The target is a bacterial thioredoxin-like fold domain-containing protein.

Target sequence: MKLEILGTGCVKCRTLEENTRKAADSLGMPYELEKVCEIAEIVKRGVIMTPALMVDGKVKSMGKVLTPAEITTILSDGGGHQTKGGGCE

Starting binder: SEEEREELIRILERFIRRIDYILNDYGLEDEYLRRVFRHLKELLERAKNGDFREIYENFDAEFYERLIDYYAKKAEAQQ

All structures and binding outcomes here are computed predictions, not experimental measurements.

Problem: Binder Glu57, in helix 3, hydrogen-bonds through its backbone to target Lys12. Binder Phe63, in helix 4, rests on target Ile39, Ile42, Ile48 and Thr50. Do the mutations E57Y and F63W reduce predicted binding?

Solution: Yes, they reduce it, so the starting binder remains the best design so far. Tyr57 keeps the backbone bond, and Trp63 adds contact with target Thr8 and a bond to the target's Ile48 backbone. These contacts don't explain the loss, though tryptophan may be too bulky.

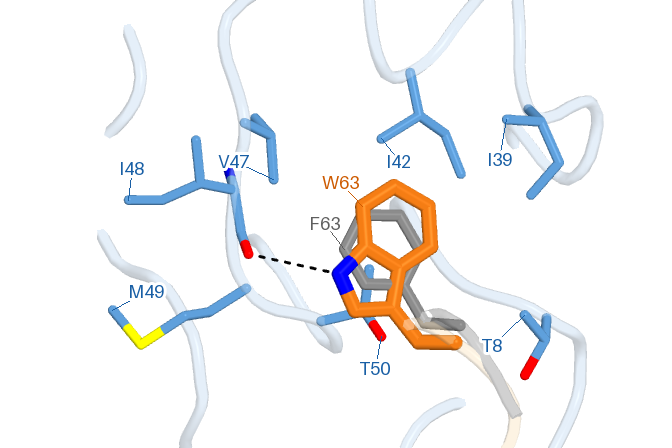
F63W near target Ile39, Ile42, Ile48 and Thr50, with the old side chain gray, the new orange and target residues blue. These views use one predicted model apiece and draw its polar contacts as dashes; the text counts only contacts that most of the models share.

Problem: Binder Glu42 (helix 2) and Tyr56 (helix 3) make no steady target contact. True or false: the E42R, Y56L variant is predicted to bind less tightly than the best design so far.

Solution: False; it is predicted to bind more tightly, and both mutations carry forward. Arg42 makes no lasting contact and Leu56 only grazes target Lys12, leaving the gain unexplained.

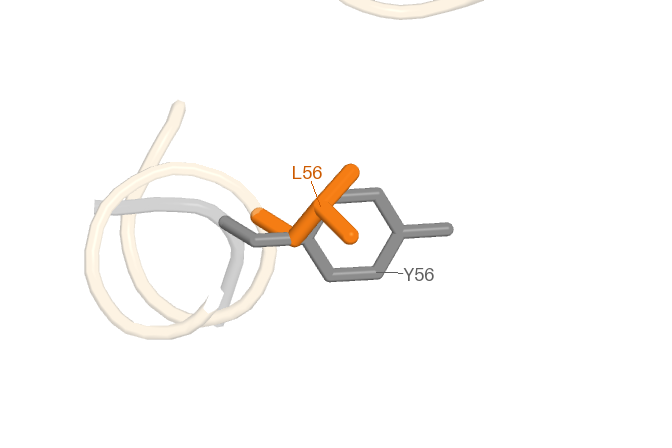
Y56L, with no target residue close enough to draw.

Problem: This step changes binder Glu57 and Phe63 along with helix 4's Glu62, which touches target Thr8, and Leu67, which brushes target Ile39 and Val43. With E57K, E62K, F63Q and L67I, does the modelled binder become less sticky?

Solution: Yes, far less sticky, and the variant is dropped. Lys57 keeps its bond and Ile67 meets target Ile39, but Lys62 loses contact. Gln63 hydrogen-bonds to target Ile48 and Thr50, probably a poor exchange for a ring covering three isoleucines.

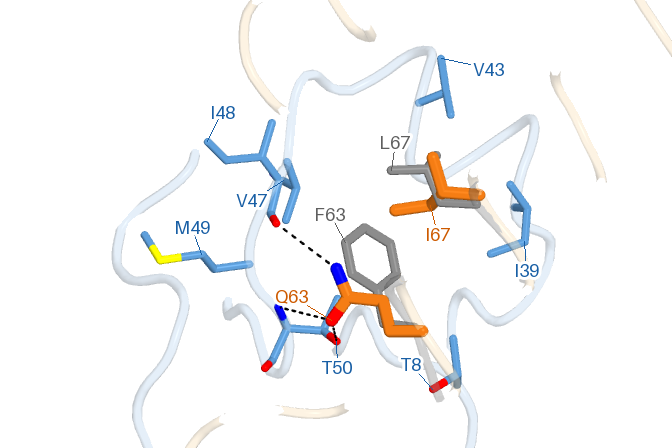
F63Q and L67I near target Ile39, Val43, Ile48 and Thr50.

Problem: Binder Tyr71 (helix 4) skims target Val43, while binder Glu3, Phe37 and Glu76 have no steady contact. Could E3P, F37H, Y71H and E76K cost some predicted grip?

Solution: No, the modelled grip tightens, making this the best design so far. Only His71 engages, settling against target Val43. That may help, but no mutation can be credited alone.

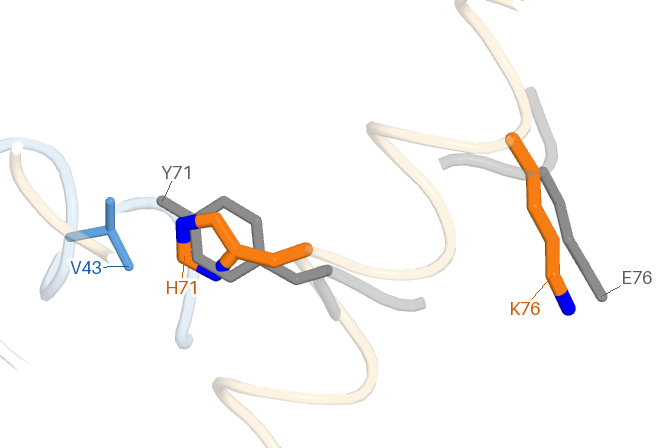
Y71H and E76K, with target Val43.

Problem: Binder Arg35 (helix 2) and Tyr64 (helix 4) hydrogen-bond to the target loop's backbone at Gly46 and Ile48, respectively. Are R35K and Y64Q bad news for predicted binding?

Solution: Yes, very bad news, and neither is kept. Gln64 preserves its bond, but Lys35 loses its own and merely brushes target Ile48. Arginine's longer reach may matter, as may the lost tyrosine ring.

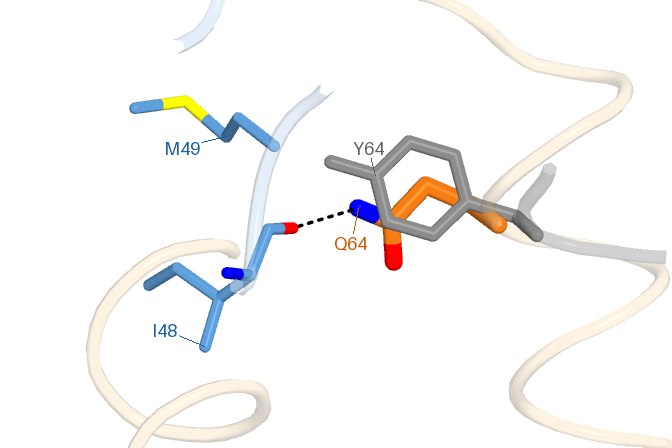
Y64Q beside target Ile48 and Met49.

Problem: Binder His39 (helix 2) lies against target Ile48 and Met49, and binder Asn58 (helix 3) grazes target Lys12, Thr50, Gly63 and Lys64. Would H39L and N58V disrupt predicted binding?

Solution: No, it looks undisturbed, and the best design so far stays. Leu39 covers the same nonpolar pair, suggesting that histidine's polarity is dispensable, while Val58 rests on target Gly63.

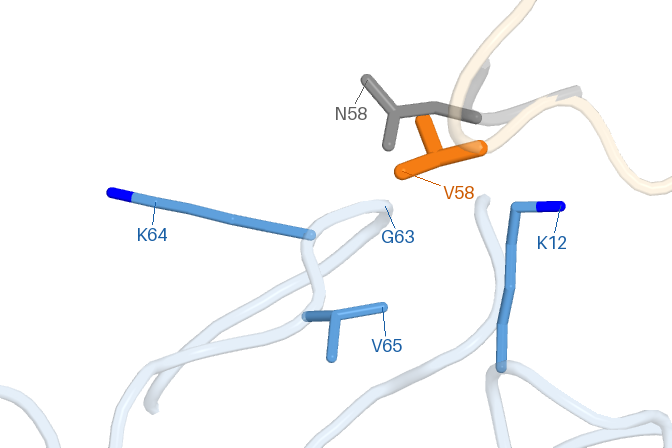
N58V near target Lys12, Gly63 and Lys64.

Problem: Binder Arg35 and Tyr64 bond to the target backbone, Asn58 makes glancing contacts, and Glu62 touches target Thr8. Do R35L, N58D, E62F and Y64L reduce predicted binding?

Solution: Yes, sharply, so they are discarded. The model cannot place this variant reliably. Leucine side chains cannot hydrogen-bond, so losing both links to the target loop is a plausible cause.

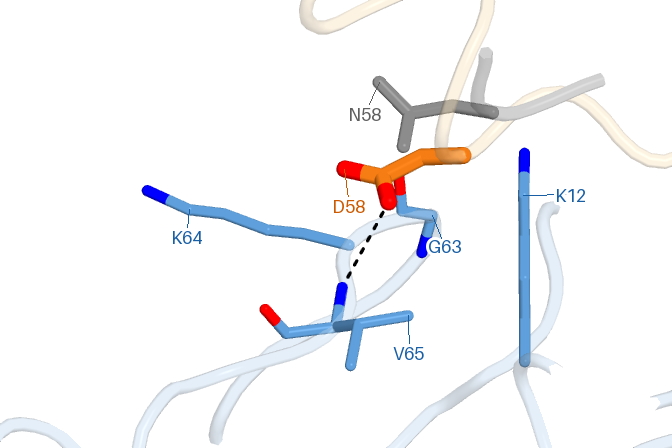
N58D near target Lys12, Gly63 and Lys64.

Problem: In binder helix 2, Tyr32 covers target Val43 and Gly46 through Ile48, bonding to the Val47 backbone. Binder Arg35 bonds to target Gly46, binder Val36 touches target Ile48, and binder Leu67 meets target Ile39. True or false: the Y32L, R35V, V36Y, L67Y variant is predicted to bind less tightly.

Solution: True, far less tightly in the model, and it is rejected. No trustworthy pose emerges. Two hydrogen-bonding side chains are gone, and the new tyrosines may crowd the interface.

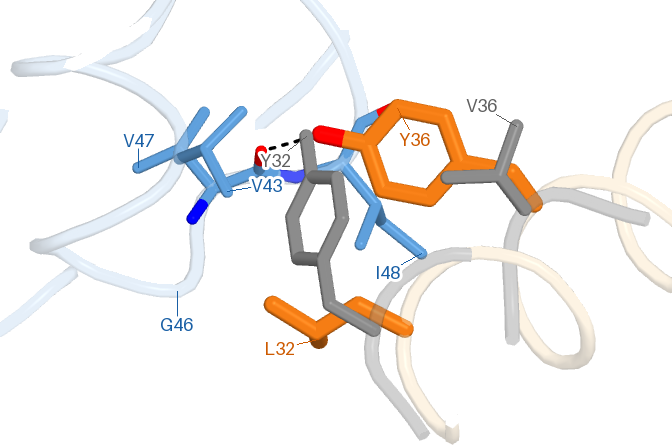
Y32L and V36Y near target Val43, Gly46, Val47 and Ile48.

Problem: Binder Glu6 (helix 1) has no steady contact, and binder Leu67 leans on target Ile39. With E6R and L67V, does the modelled binder become less sticky?

Solution: No, about equally sticky, so neither is adopted. Arg6 stays unengaged, the shorter Val67 just reaches target Ile39, and binder Glu62 leaves target Thr8. Both weakened contacts appear minor.

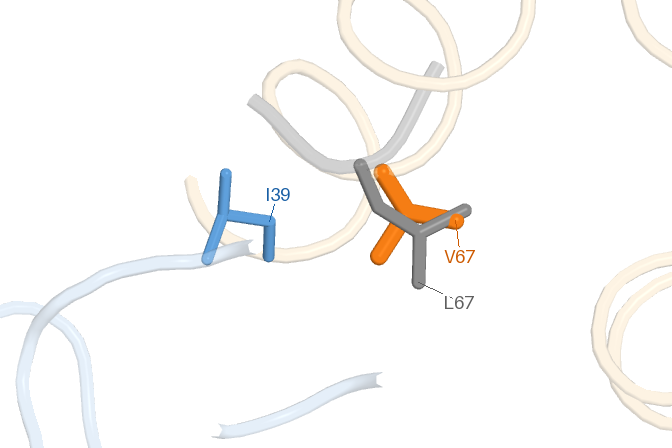
L67V beside target Ile39.

Problem: Binder Asp60, in a loop, hydrogen-bonds to target Thr50, while binder Tyr32, Phe63 and Leu67 cover nonpolar target surface. Could Y32F, D60A, F63Y and L67G cost some predicted grip?

Solution: Yes, the modelled grip loosens greatly, and the variant is set aside. Its placement is uncertain. Phe32 and Ala60 lack hydrogen-bonding side chains, Tyr63 may bring a hydroxyl to a greasy patch, and Gly67 may destabilize helix 4.

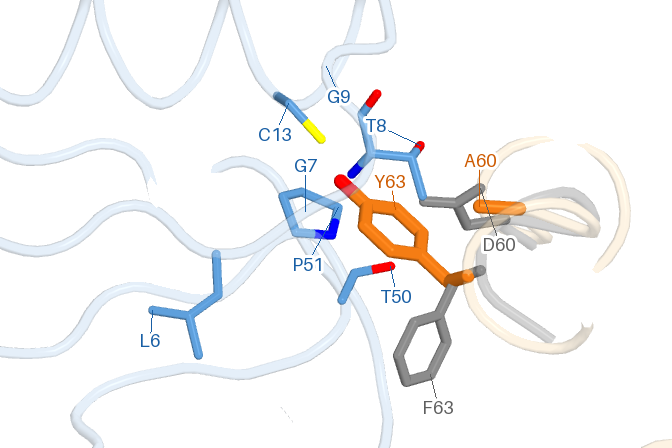
F63Y and D60A near target Thr8, Thr50 and Pro51, with the variant laid onto the earlier pose.

Problem: Binder Ile9 (helix 1) makes no lasting contact, whereas binder Leu67 touches target Ile39. May I ask whether I9R with L67V is bad news for predicted binding?

Solution: No, neither good nor bad, and the best design so far stands. Arg9 finds no target partner and Val67 again skims target Ile39, suggesting that a smaller nonpolar residue suffices.

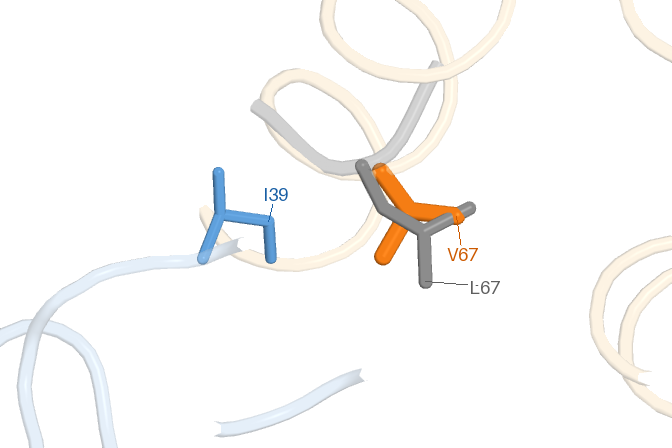
L67V next to target Ile39.

Problem: Binder Asp25 (helix 1) has no steady contact, and Asn58 only light ones. Binder Leu67 and His71 meet target Ile39 and Val43, respectively. Would D25G, N58V, L67V and H71F disrupt predicted binding?

Solution: No, it looks much the same, and nothing carries forward. Gly25 is unengaged, while Val58, Val67 and Phe71 sit against target Gly63, Ile39 and Val43, respectively. Either ring seems acceptable at binder position 71.

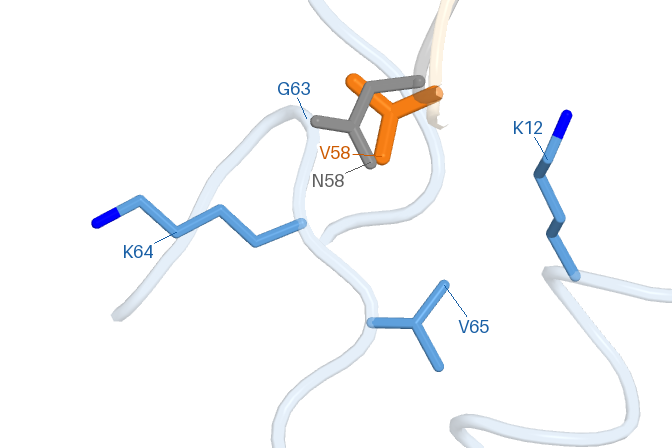
N58V near target Lys12, Gly63 and Lys64, with the old binder laid onto the new pose.

Problem: Binder Arg34 (helix 2) has no steady contact, unlike Leu67 with target Ile39. Do R34E and L67V reduce predicted binding?

Solution: No, it holds, and the best design so far is unchanged. Val67 touches target Ile39 lightly. The charge reversal is probably tolerated because Glu34 also stays out of the interface.

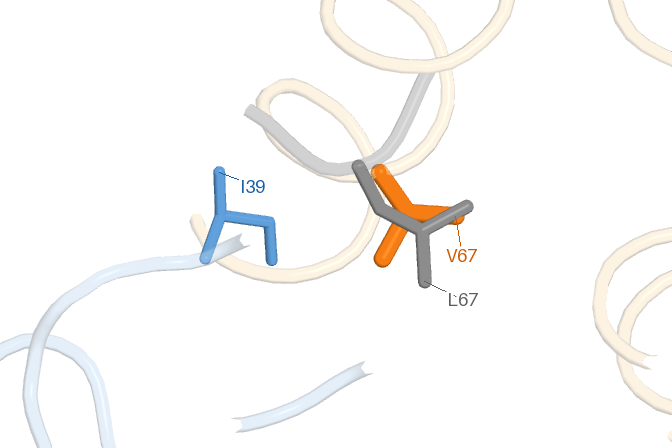
L67V and target Ile39.

Problem: Binder Tyr32 and His39 both lie on the target loop around Ile48, while binder Phe52 and Arg53 (helix 3) lack steady contacts. True or false: the Y32Q, H39L, F52W, R53G variant is predicted to bind less tightly.

Solution: True, predicted binding weakens, and the variant is dropped. Leu39 keeps its contacts, and Trp52 and Gly53 gain none. Gln32 still bonds to target Val47 but no longer packs against it or Ile48, and binder helix 4 loses contacts too. The ring's breadth probably matters, though Gly53 could also loosen its helix.

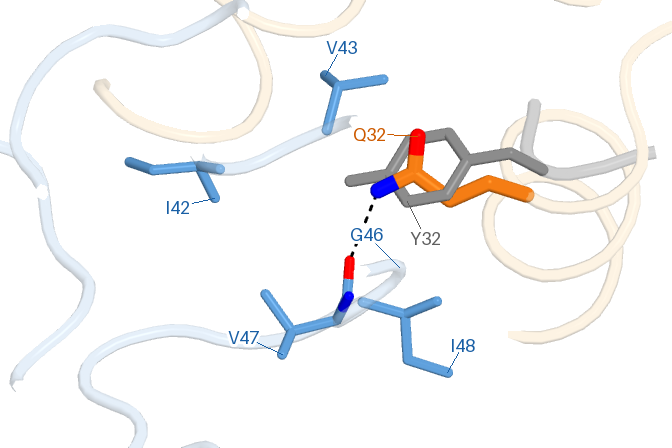
Y32Q near target Val43, Gly46, Val47 and Ile48.

Problem: Binder Asp60 bonds to target Thr50, and binder Phe63 covers target Thr50, Ile39, Ile42 and Ile48. With D60I and F63M, does the modelled binder become less sticky?

Solution: Yes, much less sticky, so neither is kept. The model settles on no dependable arrangement. Isoleucine cannot replace aspartate's bond, and flexible methionine may fill the site less well than a rigid ring.

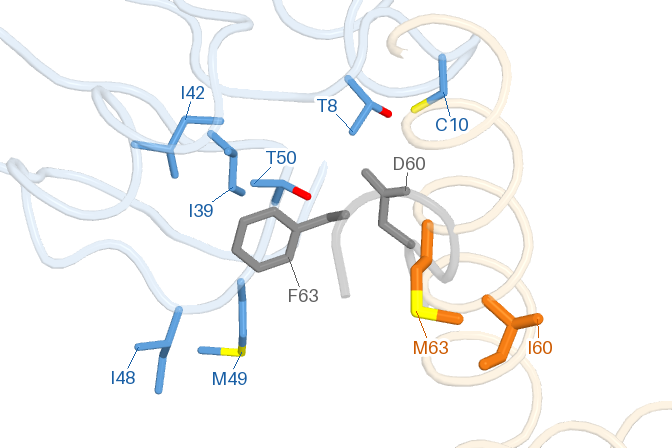
F63M and D60I near target Ile39, Ile42, Ile48 and Thr50, with the variant laid onto the earlier pose.

Problem: Binder Glu57 bonds through its backbone to target Lys12, and binder Tyr70 (helix 4) spans target Ile39, Ala40 and Val43. Could E57Q and Y70S cost some predicted grip?

Solution: Yes, the modelled grip loosens, and the variant is discarded. Gln57 retains the bond, but Ser70 only grazes target Ile39, and binder Glu62 and Leu67 lose their contacts. Serine is probably too small to cover this nonpolar helix face.

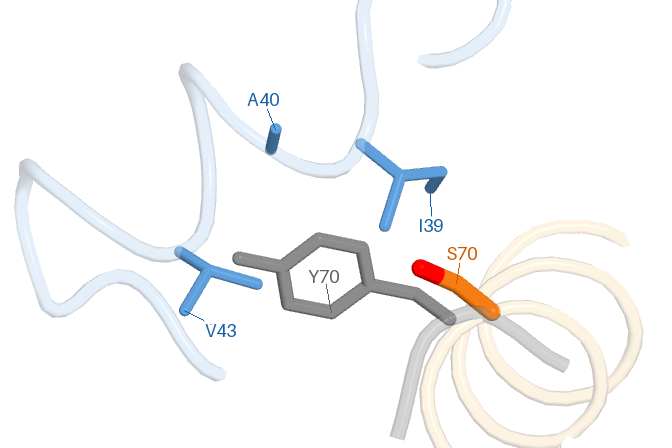
Y70S near target Ile39, Ala40 and Val43.

The best design overall comes from step 4. It carries E3P, F37H, E42R, Y56L, Y71H and E76K, has a confidently modelled interface and is predicted to bind better than the start.

Final binder: SEPEREELIRILERFIRRIDYILNDYGLEDEYLRRVHRHLKRLLERAKNGDFREILENFDAEFYERLIDYHAKKAKAQQ

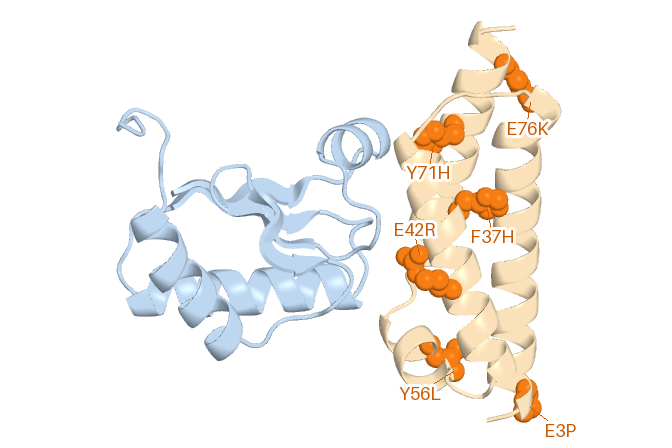
The final complex, with the target pale blue, the binder pale orange and side chains that differ from the start as orange spheres.

The predictions favor a binder that covers the target's nonpolar patch of Ile39, Ile42, Val43 and Ile48 with aromatic rings, supplied by binder Tyr32, Phe63 and Tyr70. They also favor hydrogen bonds from binder Arg35, Tyr32 and Tyr64 to the target's Gly46 to Ile48 backbone, and from binder Asp60 to target Thr50. Every step changes several residues, so these individual roles are inferences.

The binder has more freedom elsewhere, accepting histidine or leucine at 39, asparagine or valine at 58, leucine or valine at 67, and histidine or phenylalanine at 71. The predictions argue against replacing Phe63, shrinking the rings at 32 and 70, or removing the hydrogen-bonding side chains, even when a substitute offers new contacts.